The target was THAP domain-containing protein 4 from Anthophila.

Target sequence: MKKLTMHEAIKPLAWLKGIWKTRENCPGNGKFPTITPFEYHEEMNWYSIGQPILNYVAKSWDAETKKPLHYEMGFLKIIPDTNKIHLLLSHNFGVTTIEEGTFEDKIIKLRSTNITRPTKGASSHKVIKIQREFKLIENCLQHKLYMATENTPELHEHLCAVYIRKDDA

Starting nanobody, numbered sequentially along the chain: DVQLQESGGGLVQAGGSLRLSCAASGSIDSALEVGWWRQAPGKEREFVARILSSGTKELADSVKGRFTISIDSAENTLALQMNRLKPEDTAVYYCFAFLYFEYWGQGTQVTVSS

Co-folded model of the target and the binder:
Amino acid sequence: MKKLTMHEAIKPLAWLKGIWKTRENCPGNGKFPTITPFEYHEEMNWYSIGQPILNYVAKSWDAETKKPLHYEMGFLKIIPDTNKIHLLLSHNFGVTTIEEGTFEDKIIKLRSTNITRPTKGASSHKVIKIQREFKLIENCLQHKLYMATENTPELHEHLCAVYIRKDDA
Amino acid sequence: DVQLQESGGGLVQAGGSLRLSCAASGSIDSALEVGWWRQAPGKEREFVARILSSGTKELADSVKGRFTISIDSAENTLALQMNRLKPEDTAVYYCFAFLYFEYWGQGTQVTVSS
């Protein structure tokens, strides 16, 4: 079952389907008020198995050191007969998120409506808000992510990268 | 989730030394950045020292030459060696890690008397 037909309900987002990777000479940029700016590479895979969803897996690594940074995975769905979308994710740092938003043309905008972590409360600060945008521009995918935390409560741009599609991946 | 716990604070005379330690429940080798910040009474929290994912170490100008930051990967701990302490170093010192989100310890008090 290597090639499954994309479900009709998710076809408005067919442009997102595929494996996307930052180019070697054009890494993504990360920043936040409490850290030194950094560069990263990321590979993301948006794929269908015939259900009315897109599956999503993304992994990133430091551009200089190649150390793994972040993994996230989950599901994107369109609310029937609307342009509204839900993105449900698990993150390898033990956080789950529900992000809700819309798509128009080849732009997806999402904001967190739930951020959940295990009930262990030893950490003093946690993420309180995520917003992101996926935008297709001339066959390149752009992803921007904004974040706020309890200690840094104003929303700040955290991640920005541009990806190219890989065939047959 | 990452938990951070500081130790090693206390009262010391000017010119003395202290070593702060921060135990982490998750691997700090995976962090984009680990470090120490401090907050004096009535002031905003300020940067003290950090180690980047590359291994590069950065210290605030006010502590260069006096403080040293290190990671013990086997013990999964972050340390701050503080030498030639001054009354101006009096503050609550916080351990900090950034993996995907900010993580802060509870803080440990350092008091430097003249």
């Amino acid at each position: 079952m290597k090639k499954l037909t994309m479900h009709e309900a998710i076809k408005p987002l067919a442009w997102l389907k595929g494996i996307w990777k930052t180019r070697e000479n054009c890494p993504g940029n990360g920043k936040f008020p409490t850290i030194t700016p950094f560069e990263y590479h990321e590979e993301m895979n948006w794929y269908s198995i015939g259900q009315p969803i897109l599956n999503y897996v993304a992994k990133s690594w430091d551009a200089e050191t190649k150390k793994p940074l972040h993994y996230e995975m989950g599901f994107l769905k369109i609310i029937p007969d609307t342009n509204k979308i839900h993105l449900l994710l698990s993150h390898n740092f033990g956080v789950t998120t529900i992000e809700e938003g819309t798509f128009e043309d080849k732009i997806i905008k999402l904001r967190s409506t739930n951020i959940t972590r295990p009930t262990k409360g030893a950490s003093s600060h946690k993420v309180i808000k995520i917003q992101r945008e996926f935008k297709l521009i001339e066959n390149c995918l752009q992803h921007k992510l904004y974040m706020a935390t309890e200690n840094t409560p104003e929303l700040h741009e955290h991640l920005c990268a541009v990806y190219i599609r890989k065939d047959d991946a | 989730d990452v938990q951070l716990q500081e130790s090693g604070g206390g009262l010391v005379q000017a010119g003395g030394s202290l070593r702060l330690s921060c135990a982490a429940s998750g691997s700090i080798d995976s962090a984009l950045e680990v470090g120490w910040w401090r907050q004096a009474p009535g002031k905003e929290r300020e940067f003290v020292a950090r180690i980047l994912s590359s291994g590069t170490k950065e210290l605030a100008d006010s502590v260069k030459g006096r403080f040293t930051i290190s990671i013990d990967s086997a013990e999964n701990t972050l340390a701050l060696q503080m030498n030639r302490l001054k009354p101006e170093d009096t503050a609550v010192y916080y351990c900090f890690a950034f993996l995907y989100f900010e993580y802060w310890g509870q803080g440990t008090q350092v008091t430097v008397s003249s």

Nothing was measured in the laboratory; all structures and effects on binding were predicted by a model.

The first design introduced F101W into CDR3 of the starting nanobody, the initial reference. F101 had packed against target V95, V127 and M147. Predicted target engagement was comparable to that of the reference, and the mutation was not kept. W101 retained V127 and exchanged the other partners for target H91, F93, H125 and I130, suggesting that this largely hydrophobic patch could accommodate a larger ring without rewarding it.

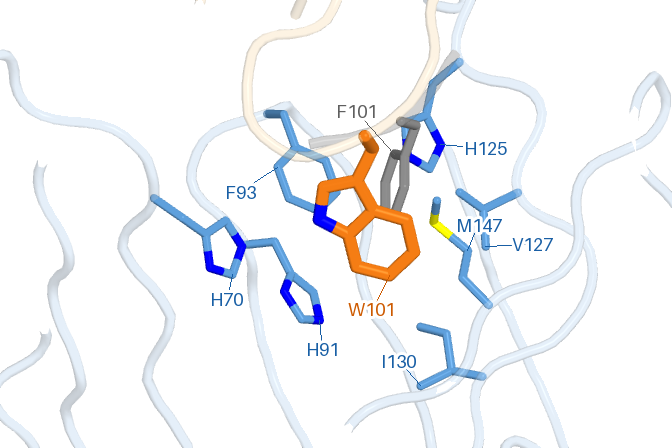
F101W near target H91, F93, V127 and M147, with the old side chain in gray, the new one in orange and target residues in blue. Each close-up shows one of several predicted models, with close polar atoms joined by dashes; the description keeps to bonds found in a majority of the models.

F98V replaced a CDR3 ring that lay against target F32, I35, M147 and H158. The variant was predicted to perform worse than the reference. It could not be placed reliably on the target, possibly because a short, branched side chain could not span the surface the ring had covered.

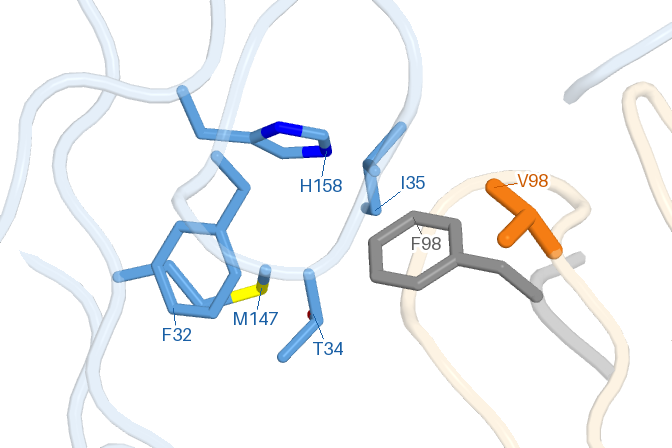
F98V with target F32, I35, M147 and H158.

Y103F removed the hydroxyl from a CDR3 tyrosine that only grazed target F93 and S123. The mutation left predicted affinity essentially intact and was not retained. F103 rested on target H125, while binder D1 gained a hydrogen bond to the target S123 backbone and binder Y100 lost target H70. The hydroxyl appeared dispensable.

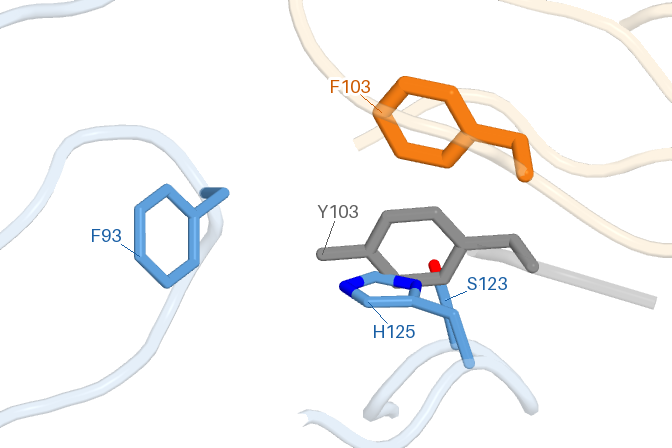
Y103F with target F93, S123 and H125.

F96L altered the base of CDR3, where the ring contacted target T34 and I35. Modelled engagement remained similar, and the reference was unchanged. L96 made only marginal contact with T34, but binder L32 now reached target I35, which may have compensated.

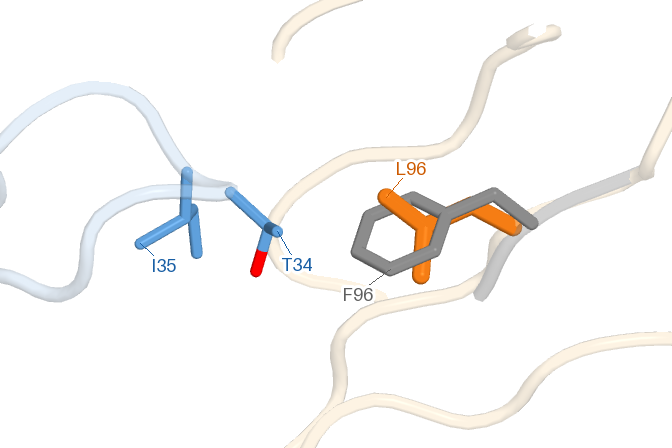
F96L with target T34 and I35.

In CDR2, L52Y replaced a leucine that sat against target T36. The variant performed far worse than the reference in the prediction. No dependable binding mode emerged; the longer, rigid ring may have crowded the target loop around T36.

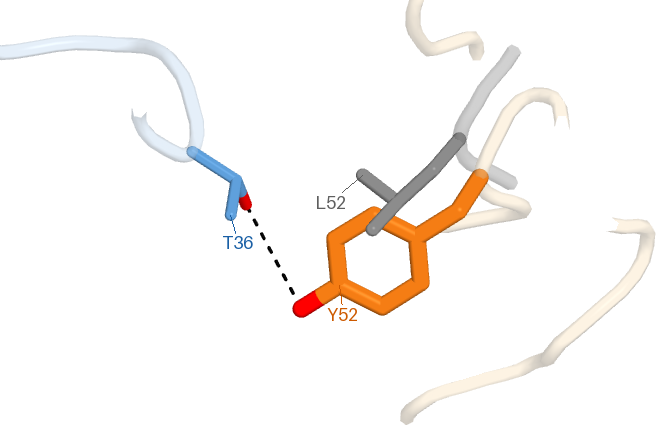
L52Y with target T36.

The next design combined F96A and E102V in CDR3. F96 had contacted target T34 and I35, while E102 had packed against target F32, T34 and T149 and hydrogen-bonded to T34, T149 and T152. Together, the mutations severely compromised predicted affinity, and the position of the nanobody became uncertain. Alanine removed most of a hydrophobic side chain, and valine could not accept hydrogen bonds from the threonines, but the two effects could not be separated.

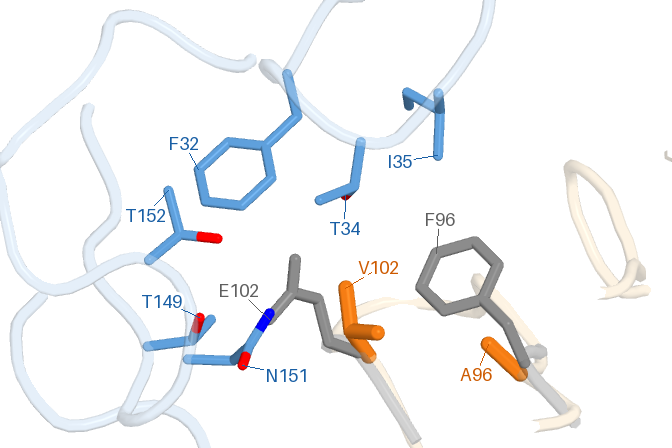
F96A and E102V, laid onto the earlier design's pose, with target T34, I35, T149 and T152.

L99Q placed an amide in CDR3 where leucine had touched target F93. Computed engagement was comparable to that of the reference, which remained the starting sequence. Q99 found no persistent partner, and binder F101 picked up F93, perhaps offsetting the loss.

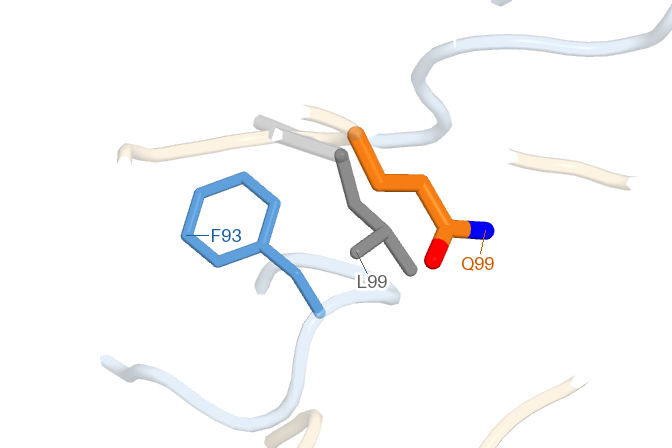
L99Q with target F93.

F98Y added a hydroxyl to the CDR3 ring that contacted target F32, I35, M147 and H158. The variant was predicted to perform better and became the reference. Y98 lay against target I35 and F38. Binder Y100 traded its packing on target H70 for a backbone hydrogen bond to it, and binder L32 reached target D62, while binder L99 and F101 lost target F93 and V95, respectively. Together with F98V, this suggested a need for an aromatic ring at position 98, although the rearranged contacts gave no single explanation for the gain.

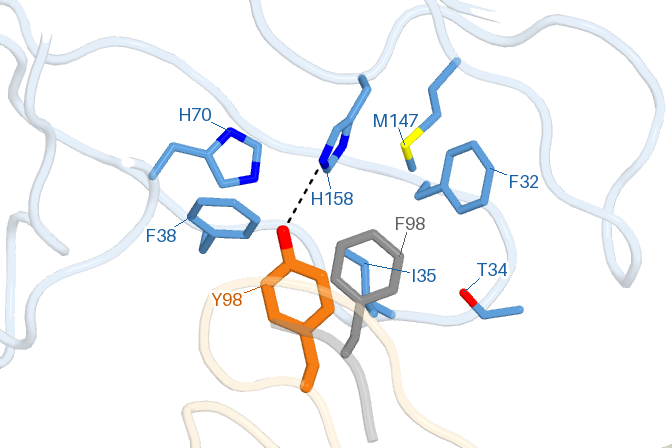
F98Y with target F32, I35, F38, M147 and H158.

D29F in CDR1 was then paired with Y100R in CDR3. D29 had formed a backbone hydrogen bond with target K67; Y100 had formed one with target H70 and packed against L69, N92 and F93. The pair sharply reduced predicted affinity. F29 made no lasting contact. R100 formed salt bridges with target E42 and E72, contacted H70 and L159 and made a backbone hydrogen bond with H158, but lay near the like-charged target R132. Binder W104 also lost its hydrogen bond to target S124. Repulsion or the loss of the ring may have outweighed the salt bridges, though D29F could equally have been responsible.

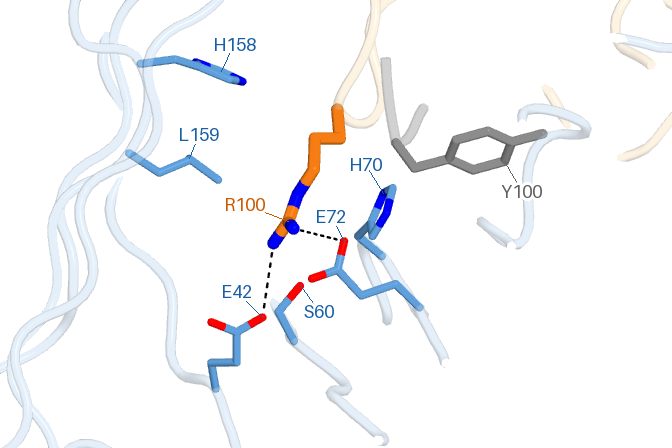
Y100R, with the old binder laid onto the new pose, near target E42, H70, E72 and H158.

F96I substituted isoleucine for the CDR3 ring lying on target T34 and I35. Predicted engagement fell far below that of the reference. I96 did not contact the target consistently, and binder F101 lost target H125. Because leucine had been tolerated with little contact, lost packing alone was an unlikely cause. Branching close to the backbone may have disturbed the base of CDR3, although leucine had been tested before F98Y was adopted.

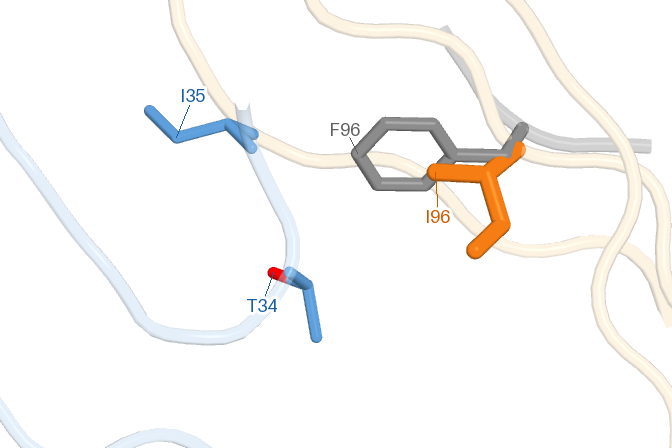
F96I with target T34 and I35.

Another design combined S53I in CDR2 with Y100F in CDR3. S53 had lightly touched target T65 and K67, and Y100 had contacted target L69, N92 and F93, with a backbone hydrogen bond to H70. The variant was expected to perform worse than the reference. I53 packed against target D62 and K67, and F100 kept the same neighbours without the hydrogen bond. Binder L32 lost target D62, and binder Y98 exchanged target F38 for H158. Either a hydrophobic group among charged residues or the missing hydroxyl could have been unfavorable.

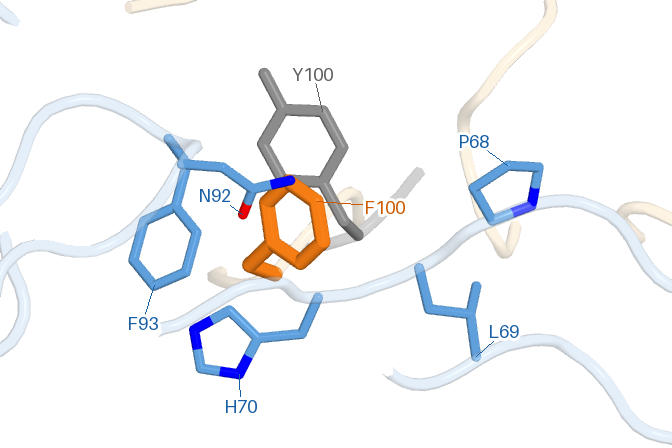
Y100F with target L69, H70, N92 and F93.

L99Y enlarged a CDR3 residue that now only brushed target L69. The mutation lowered predicted affinity. Y99 packed against target F93, but binder F101 lost that contact, and binder Y100 lost target N92 and its hydrogen bond to H70. The added ring may have displaced its neighbours more than it extended the interface.

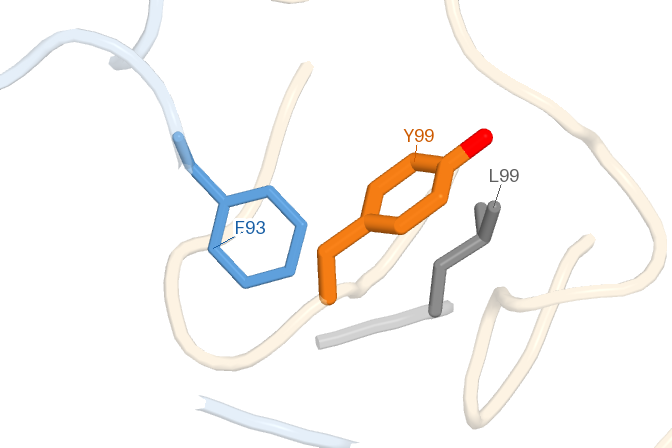
L99Y with target F93.

E33Q in CDR1 was combined with L99Q in CDR3. E33 had hydrogen-bonded to target T36, including its backbone, while L99 had been in marginal contact with target L69. Predicted engagement improved greatly, and this design became the reference. Q33 kept the bond to the T36 backbone and packed against I35 and T36. Q99 hydrogen-bonded to the backbone of target P68 and L69 and contacted F93. In CDR2, R50 reached target I35, and S53 and E58 gained hydrogen bonds with target K67 and T36, respectively, although binder Y100 lost its bond to H70.

Neutral amides, which both donate and accept hydrogen bonds, plausibly suited these stretches of target backbone. L99Q alone had made little difference, but that was before F98Y, and E33Q was never tested alone, so the gain could not be assigned to either mutation.

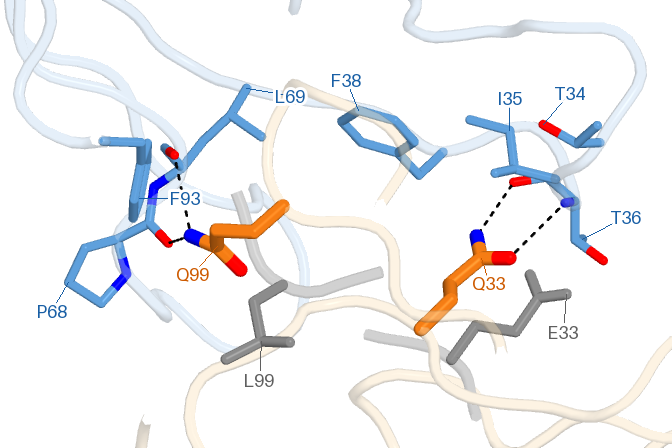
E33Q and L99Q with target I35, T36, P68, L69 and F93.

Y100F was next examined by itself. In this reference, the CDR3 tyrosine lay against target L69, H70, H158 and L159. The variant was predicted to perform worse. F100 lost L69 but kept the other partners. The hydroxyl may have suited the polar, histidine-lined surroundings, although no specific hydrogen bond accounted for the difference.

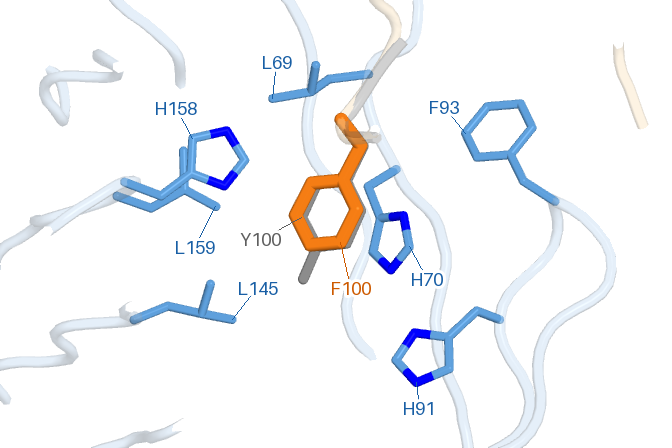
Y100F with target L69, H70, H158 and L159.

Y100I removed the aromatic ring from the same site among target L69, H70, H158 and L159. The mutation strongly compromised predicted affinity. I100 contacted target H70 and F93 and formed a backbone hydrogen bond with H158, but lost L69 and L159, and binder Q99 lost its bond to the L69 backbone. Since phenylalanine had been less damaging, a flat ring probably mattered in addition to the hydroxyl.

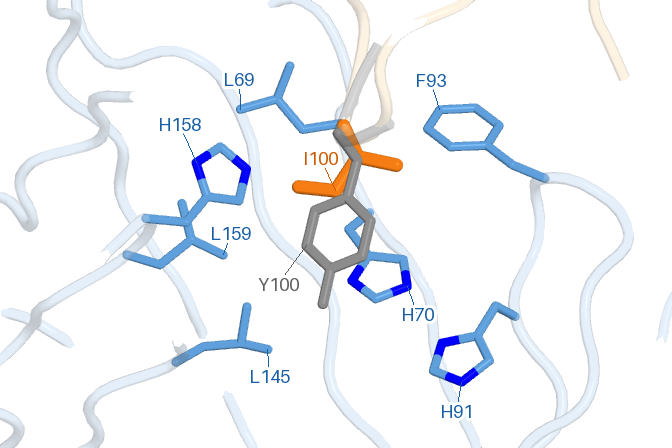
Y100I with target H70, F93, H158 and L159.

Q33W replaced the CDR1 glutamine that packed against target I35 and T36 and hydrogen-bonded to the T36 backbone. Modelled engagement was greatly reduced relative to the reference. The variant had no well-defined placement, consistent with a bulky indole fitting poorly where the slimmer glutamate and glutamine had reached the backbone.

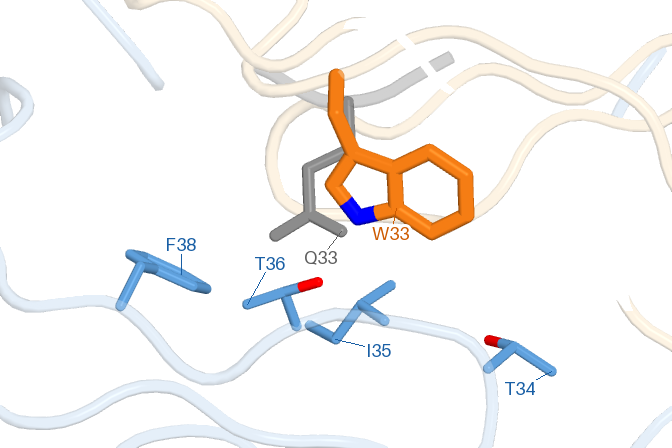
Q33W with target T34, I35, T36 and F38.

The best design carried E33Q, F98Y and L99Q. It was predicted to bind far better than the starting nanobody, with a confidently modelled interface.

Final sequence: DVQLQESGGGLVQAGGSLRLSCAASGSIDSALQVGWWRQAPGKEREFVARILSSGTKELADSVKGRFTISIDSAENTLALQMNRLKPEDTAVYYCFAYQYFEYWGQGTQVTVSS

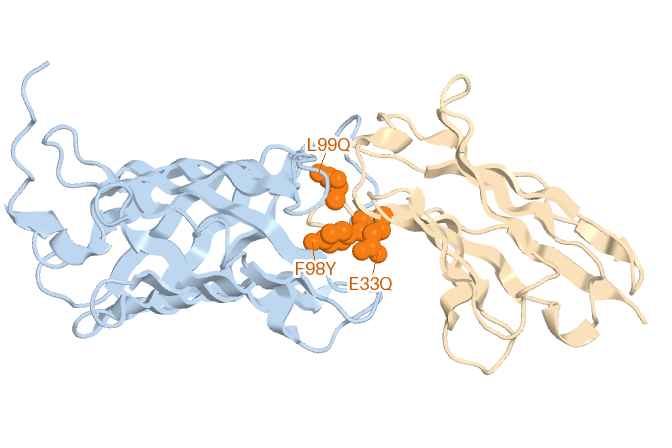
The final complex, with the target in pale blue, the binder in pale orange and side chains that differ from the start as orange spheres.

Overall, the predictions favored an aromatic CDR3 supported by polar contacts with the target's loops. Tyrosine was preferred at binder position 98, against target I35, F38, L69 and H158, with a hydrogen bond to H158, and at position 100, against target L69, H70, H158 and L159. Position 101 accepted either large aromatic side chain tested, and the hydroxyl at 103 was optional. Glutamines at 33 and 99 were favored as a pair, bonding to the target backbone at T36 and at P68 and L69. The target's T34–T36 loop was further held by binder W37, R50, L52, E58 and F96, while binder E102 hydrogen-bonded to target T34, T149 and T152, although its contribution was never isolated.

The predictions disfavored bulky rings at binder positions 33, 52 and 99, β-branched side chains at 96, 98 and 100, and loss of the hydroxyl at 100. They also argued against the pairs F96A with E102V, S53I with Y100F, and D29F with Y100R, the last despite its new salt bridges.